Recognition of a Ciona ubiquitin-like protease domain by a nanobody

An aspartate stands in one helix of the target, with charged residues to one side and a patch of phenylalanine and leucines to the other. The target is a ubiquitin-like protease family profile domain-containing protein from Ciona, possibly a single domain of it, and the binder is a nanobody. All structures and binding changes described here are computed, and none has been confirmed by measurement.

Target sequence: MKMDEIVLSYHDSLLRKSDLSLLEAGNWLNDKLIGFMFEYYQNEIFAENAEKVSFLDPDFVQLIKLLPDTDIEGLISPLNLGTKRLIFLPINNNPDPEAGGSHWSLLVLDQDLNIFEHYDSYGDTNYLVAVEVASKFSSILKSQVKKVPTPQQCNGSDCGVYVIKIALLIGQSKLRSSPWKPDQLTYDIISRERENMKELILSKAGSS

Starting nanobody: EVQLVESGGGLVQAGGSLRLSCVASGITKPSPRMAWYRQPPGNERDWVATIYRDLPYYADSVKGRFTVSRDNAKNTLYLQMNSLEPEDTATYYCWDRRYDIWGQGTLVTVSS

Predicted starting complex, target first:
């Protein structure tokens, strides 16, 4: 029998006990946890805005980053990304196609403002990677990547939690006119978000 | 149990062709992404090709020579390898993103 039991199967996401364990304090979130939360946002939280928003899977963004420009239109066009008002792109510093890396940040393509916004909770660590990814979207939007002042993580492990929470708040602000300020992201809120995600995953596992 | 089993490897002369198969068992739903990797003798594992939601993507070293495809009815991922070169000699592995599992690998040897 497999030692790493499946906890949840949700659309394209599959989470195992080892994935869920990364929600404990001190652990880095992996692409599977971020991908699940973005899928949850896409299919439930912002379902009524589905024509206006795309929350991209980290695996897809990694593929975009690594492919030559001549292949990008063939990847972007079938997903109708050019019609989206907002596109959320989780950025990982991993140079390889498979999962890895040590830092997550968030790139947001906003077609109403004609801007790329980059949110990085650890200085400017992923800025150059974000610029590289943004350049792959030039058929949709050709603009600079602006660094947005972002609350800074106070440990080495919360960057994925910041990505997940900031994506939610931006979606609420830009799609539902529910504004937020970066200083409202306190350490206590980020710390609780790990438990909130765990409760969500377990709740959905029980109902499936 | 979800398992991936590769087959189709063997010895072939330069310029030849081989078709690799990766049969997935125990799956209930096709993964959004599967990939082929290869590990040359004594070297690290290299990405070869990916199929993502039925769209194929390739490493530069194999583009135009290799084709990845998938038959969801048979739960099988394929790699058609044409115009093989000695540098293609490696153990080829199938990987499934959803289950995060690898097959045992199939050896391809391309002789000059």
């Amino acid at each position: 029998m497999k030692m790493d039991e499946i906890v949840l199967s949700y659309h394209d996401s599959l989470l195992r006990k080892s994935d869920l364990s990364l929600l404990e304090a001190g652990n880095w979130l992996n692409d599977k946890l971020i991908g699940f939360m973005f899928e949850y946002y896409q299919n439930e939280i912002f379902a009524e805005n589905a024509e206006k928003v795309s929350f991209l899977d980290p695996d897809f963004v990694q593929l975009i980053k690594l492919l030559p420009d001549t292949d990008i239109e063939g990847l972007i066009s079938p997903l109708n990304l050019g019609t989206k008002r907002l596109i959320f792109l989780p950025i990982n510093n991993n140079p390889d196609p498979e999962a890895g890396g040590s830092h997550w940040s968030l790139l947001v393509l906003d077609q109403d403002l004609n801007i790329f916004e980059h949110y990085d909770s650890y200085g400017d660590t992923n800025y150059l990677v974000a610029v590289e990814v943004a350049s792959k979207f030039s058929s949709i939007l050709k603009s600079q990547v602006k660094k947005v002042p972002t609350p800074q993580q106070c440990n080495g492990s919360d960057c994925g939690v910041y990505v997940i929470k900031i994506a939610l708040l931006i979606g609420q602000s830009k799609l539902r006119s529910s504004p937020w300020k970066p200083d409202q992201l306190t350490y206590d809120i980020i710390s609780r978000e790990r438990e909130n995600m765990k409760e969500l995953i377990l709740s959905k596992a029980g109902s499936s | 149990e979800v398992q991936l089993v590769e087959s189709g490897g063997g010895l072939v002369q330069a310029g030849g062709s081989l078709r690799l198969s990766c049969v997935a068992s125990g799956i209930t739903k096709p993964s959004p992404r599967m990939a082929w990797y290869r590990q040359p003798p004594g070297n690290e594992r290299d990405w070869v090709a990916t199929i993502y939601r039925d769209l194929p993507y390739y490493a530069d070293s194999v583009k135009g020579r290799f084709t990845v495809s998938r038959d969801n009815a048979k739960n099988t991922l394929y790699l058609q390898m044409n115009s093989l070169e000695p540098e293609d000699t490696a153990t080829y592995y199938c990987w499934d993103r959803r289950y995060d599992i690898w097959g045992q690998g199939t050896l391809v040897t391309v002789s000059s």

Numbering runs sequentially along each chain, not by an antibody scheme. The aspartate is the target's Asp59, initially paired with the binder's Arg33 in CDR1 and Arg97 in CDR3. The binder's CDR2 covers the hydrophobic patch, while its Arg98 and Tyr99 lie along the target's Ser9 to Arg16. Each trial alters the baseline, the best design up to that point.

Computationally, the binder carrying R33P binds far less favorably than the baseline. Arg33 had formed a salt bridge with the target's Asp59, and the variant has no reliable modelled position. Proline donates no hydrogen bond and constrains the backbone, either of which could explain the loss.

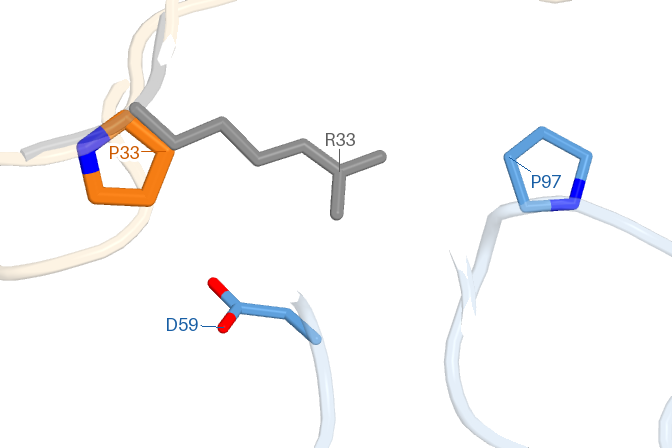
R33P near the target's Asp59 and Pro97, with the old side chain gray, the new one orange and target residues blue. Dashes in these pictures mark polar contacts in a single prediction; the discussion ignores those that don't recur across predictions.

Once Y57N is introduced in CDR2, the predicted interaction strengthens. Tyr57 touched the target's Leu67 and Leu75, whereas asparagine reaches only Leu67. However, the binder's Tyr52 and Leu55 now meet the target's Leu79, and Leu55 also gains Leu75, so the smaller residue may let the loop settle closer. Y57N enters the baseline.

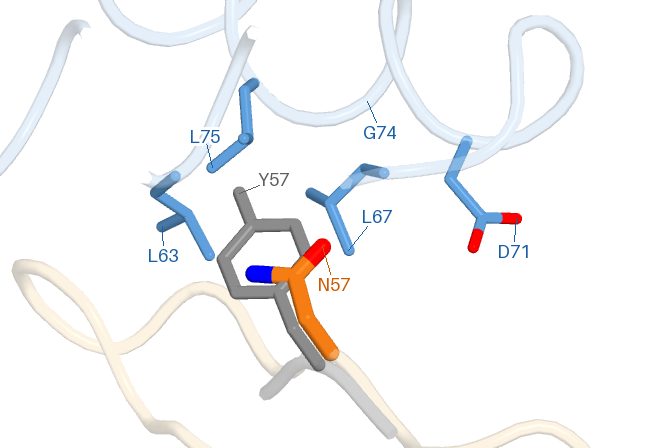
Y57N with the target's Leu67, Asp71 and Leu75.

Predicted affinity following R98Y decreases sharply. Tyrosine keeps Arg98's hydrogen bond to the target's Ser9 and its contact with Asp12 and Leu14, but drops the bond to the His11 backbone. CDR2 also loses touch with the target's Leu79. A rigid ring probably cannot reproduce the reach and multiple donors of arginine.

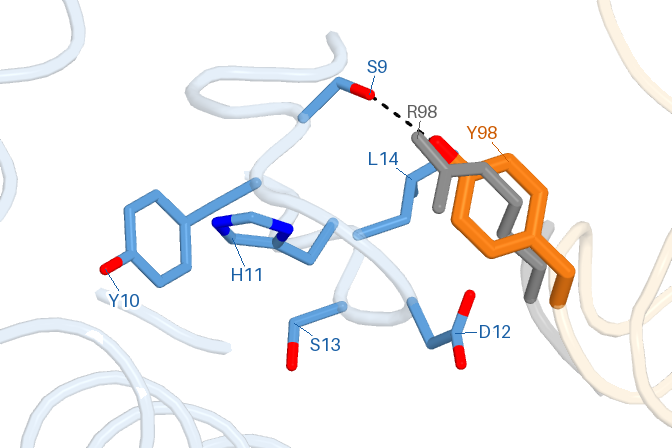
R98Y beside the target's Ser9 through Leu14.

If the binder undergoes L55F/R97K, the complex is expected to form much less readily. Arg97 bridged the target's Asp31, Asp57 and Asp59, but lysine retains a salt bridge only to Asp31. Phe55 rests against the target's Gly74 and Leu75, giving up Pro78 and Leu79. Either substitution could be responsible.

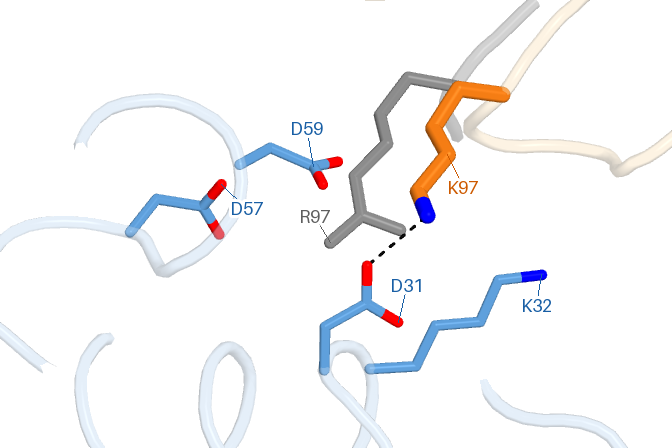
R97K among the target's Asp31, Lys32, Asp57 and Asp59.

In the computation, the binder carrying L55S/N57H compares favorably with the baseline. Ser55 exchanges leucine's hydrophobic contacts for a hydrogen bond to the target's Gly74 backbone. His57 keeps the target's Leu67, adds Leu75 and hydrogen-bonds to Asp71, which loses its salt bridge to the binder's Lys63. A small polar ring plausibly suits this border between leucines and an acid, although the two contributions cannot be separated. Both are carried forward.

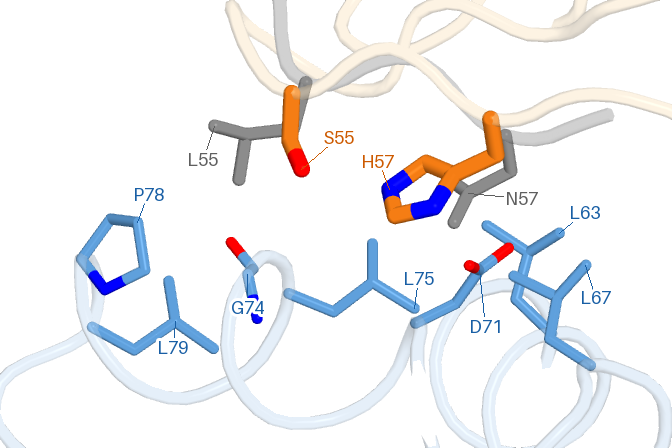
L55S/N57H with the target's Leu67, Asp71, Gly74 and Leu75.

With R98Y/Y99E in place, the modelled interaction weakens. Tyr98 bonds to the target's Leu14 backbone instead of Ser9 and His11. Glu99 forms salt bridges with the target's Arg16 and Lys32, but abandons Tyr99's contacts with Ile6 and Leu14 and its backbone bond to Arg16. The new charge pairs apparently do not repay these losses.

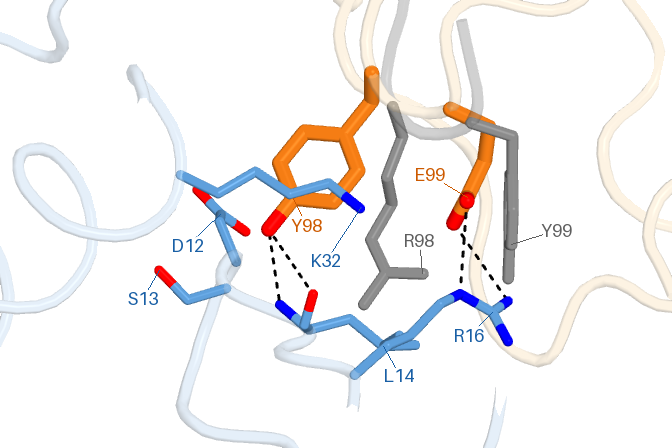
R98Y/Y99E near the target's Leu14, Arg16 and Lys32, with the old binder laid onto the new pose.

After R97K/Y99R, predicted affinity falls well below the baseline. Lys97 keeps the salt bridge to the target's Asp31 but not to Asp59. Arg99 turns toward the target's Asp12 and the His11 backbone, leaving Ile6 and Arg16. Lysine's compact charged tip seems unable to span the aspartates as arginine does, though the loss of Tyr99 may matter as well.

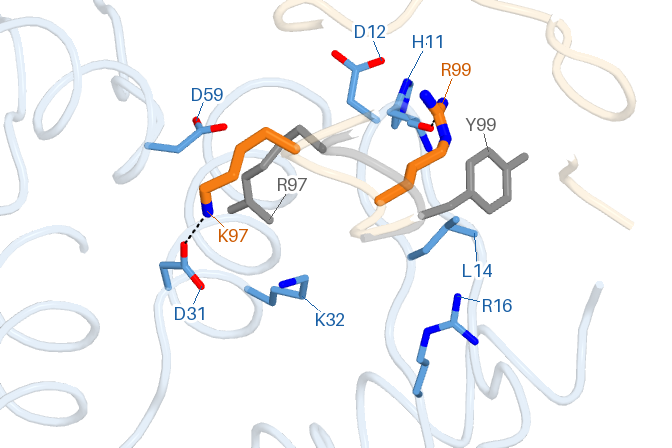
R97K/Y99R with the target's His11, Asp12, Asp31 and Asp59.

If the binder takes Y52L, the modelled complex forms far less readily. Tyr52 in CDR2 lay across the target's Phe60, Leu63 and Leu75, while leucine touches only Phe60. The binder's His57 also parts from the target's Asp71. Hydrophobicity alone appears insufficient, and the breadth of the ring is probably what covers this patch.

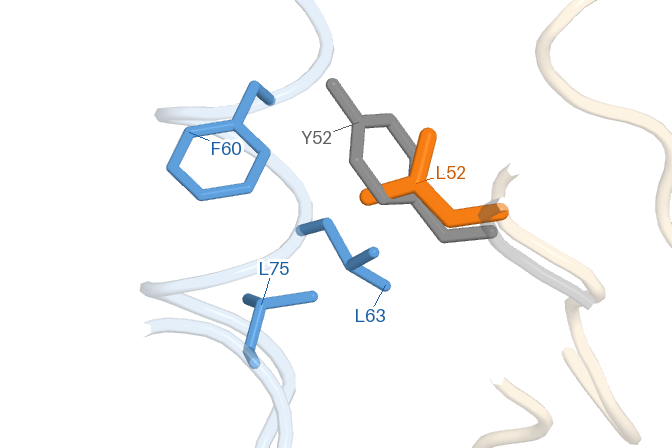
Y52L against the target's Phe60, Leu63 and Leu75.

Computationally, the S55W/R98H binder compares very unfavorably with the baseline. It cannot be placed with confidence, so no new contacts can be read. The substitutions remove the serine that bonded to the target's Gly74 and the arginine that bonded to Ser9 and His11. Tryptophan may be too bulky, or histidine too short.

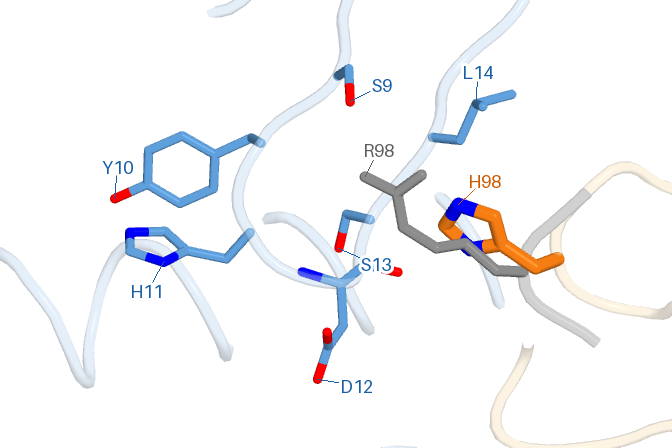
R98H beside the target's Ser9, His11, Asp12 and Leu14.

Once R97Y/R98N is introduced, the predicted interaction weakens greatly. Tyr97 hydrogen-bonds to the target's Asp31 and lies against Lys32 and Asp59, but cannot form salt bridges. Asn98 retains only the contact with the target's Leu14. Removing both positive charges relieves a repulsion from the target's Lys32, yet probably costs much more at the aspartates and the nearby backbone.

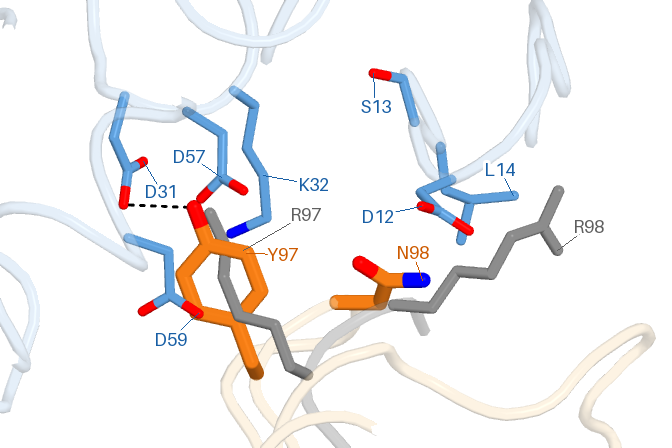
R97Y/R98N with the target's Leu14, Asp31, Lys32 and Asp59.

Computed affinity following S55H/R97H drops steeply. His97 offers the target's Asp31 a hydrogen bond in place of arginine's salt bridges to Asp31 and Asp59. His55 touches the target's Gly74 and Leu75 without serine's hydrogen bond, and the binder's His57 loses Asp71 and Leu75. New contacts with the target's Pro97 and Glu98 suggest a shifted binder, but neither substitution can be singled out.

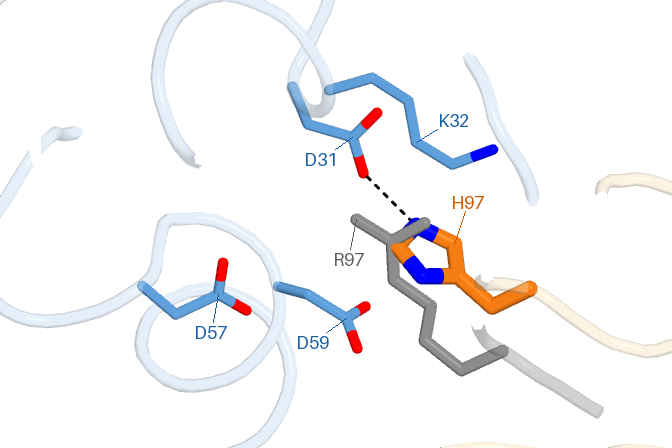
R97H among the target's Asp31, Lys32, Asp57 and Asp59.

If the binder undergoes Y52L/H57Y, the complex is predicted to assemble much less readily. Leu52 again reaches only the target's Phe60. Tyr57 keeps Leu67 and Leu75 on the target but bonds to the Gly74 backbone instead of Asp71. A larger ring at this position does not rescue Y52L.

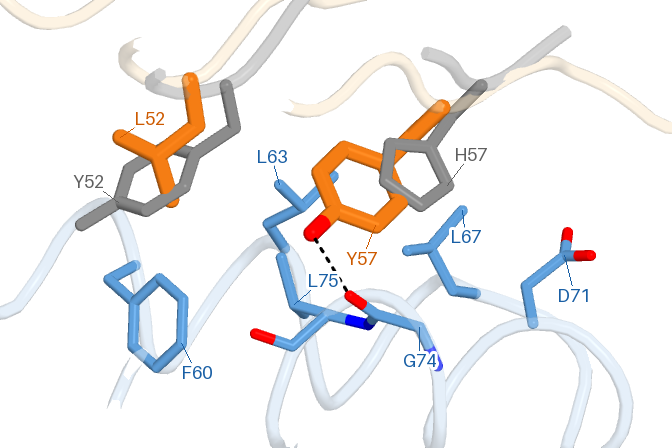
Y52L/H57Y with the target's Phe60, Leu63, Leu67, Gly74 and Leu75.

By computation, the binder carrying R33I/R98H binds far more poorly than the baseline. No dependable pose emerges. Isoleucine might preserve Arg33's contact with the target's Leu63, but it has no polar group for Asp59, and the arginine at binder position 98 is gone too. How the loss divides between them is unknown.

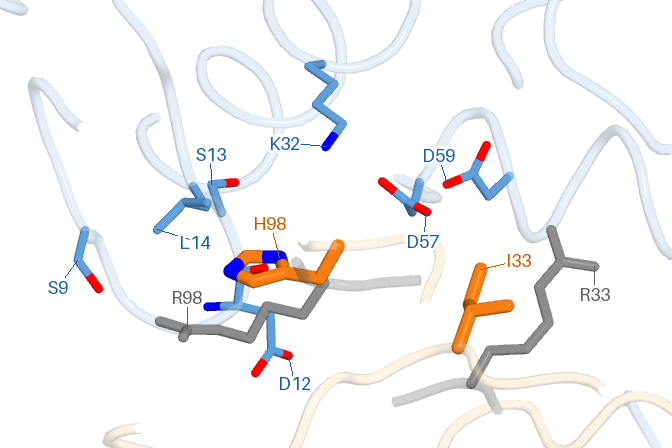
R33I/R98H near the target's Ser9, Asp12, Leu14 and Asp59.

Once P32V/R33H is introduced in CDR1, the modelled interaction strengthens. Val32 touches the target's Asp12 as proline did. His33 replaces the salt bridge to the target's Asp59 with a hydrogen bond and stays against Leu63. A full charge therefore seems unnecessary here, perhaps because the binder's Arg97 already supplies one. The contacts do not clearly explain the gain or assign it to either substitution. Both join the baseline.

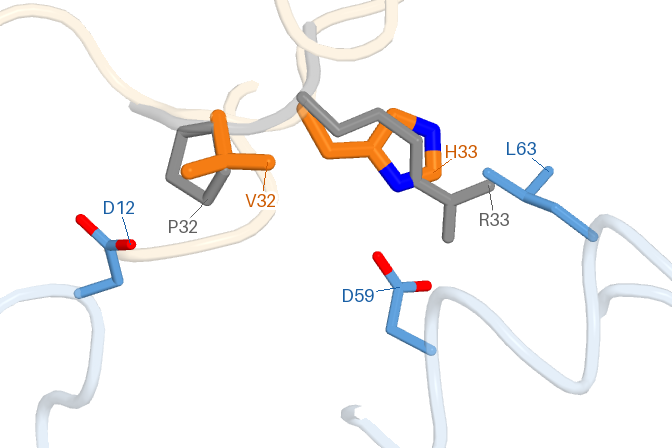
P32V/R33H with the target's Asp12, Asp59 and Leu63.

Predicted affinity following Y52L/Y99W decreases greatly. The model finds no convincing placement once the tyrosines that met the target's Phe60 patch and its Ile6 and Leu14 are replaced. Since Y52L was very costly by itself, this says little about tryptophan at binder position 99.

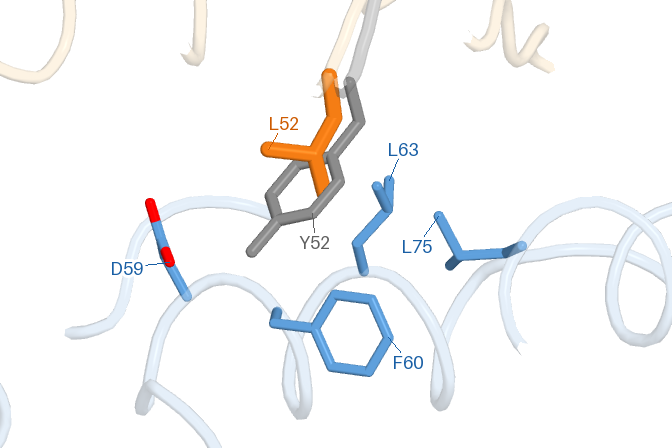
Y52L near the target's Phe60, Leu63 and Leu75.

If the binder undergoes H57N/R98L, the complex is expected to form far less readily. Asn57 keeps only the target's Leu67. Leu98 still touches the target's Leu14 and keeps a backbone bond to Lys32, but cannot make arginine's bonds to Ser9 and the backbone of His11 and Asp12. The binder's Tyr99 also loses Ile6 and Arg16 on the target. Asn57 served in an earlier baseline, which points toward R98L without isolating it.

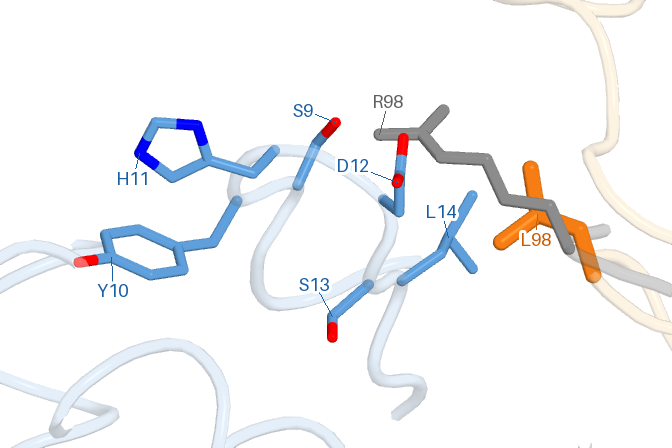
R98L beside the target's Ser9 through Leu14.

The best design carries P32V/R33H/L55S/Y57H. It is predicted to bind far better than the starting nanobody, and its interface is modelled with confidence.

Its sequence: EVQLVESGGGLVQAGGSLRLSCVASGITKPSVHMAWYRQPPGNERDWVATIYRDSPHYADSVKGRFTVSRDNAKNTLYLQMNSLEPEDTATYYCWDRRYDIWGQGTLVTVSS

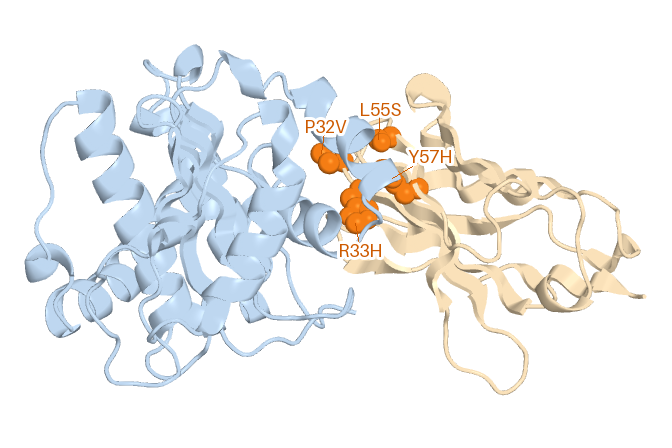
The whole final complex, target in pale blue and binder in pale orange, with side chains that differ from the start as orange spheres.

The predictions favor a binder with a broad aromatic ring at position 52, where tyrosine covers the target's Phe60, Leu63 and Leu75, and with arginines at 97 and 98. Arg97 spans the target's Asp31 and Asp59, while Arg98 hydrogen-bonds to Ser9 and the backbone of His11 and Asp12. The evidence is most direct for Tyr52 and Arg98, since Arg97 and Tyr99 were only replaced alongside other residues. Tyr99 is best left against the target's Ile6 and Leu14.

Around these anchors, the models prefer modestly sized polar side chains: serine at binder position 55 for the target's Gly74 backbone, histidine at 57 between Asp71 and the leucines, and histidine at 33, accompanied by Val32, for Asp59. They disfavor proline at 33, leucine at 52, and every tested replacement of the two CDR3 arginines. Rings at position 55 also appear only in designs predicted to bind much worse, though never as the sole substitution.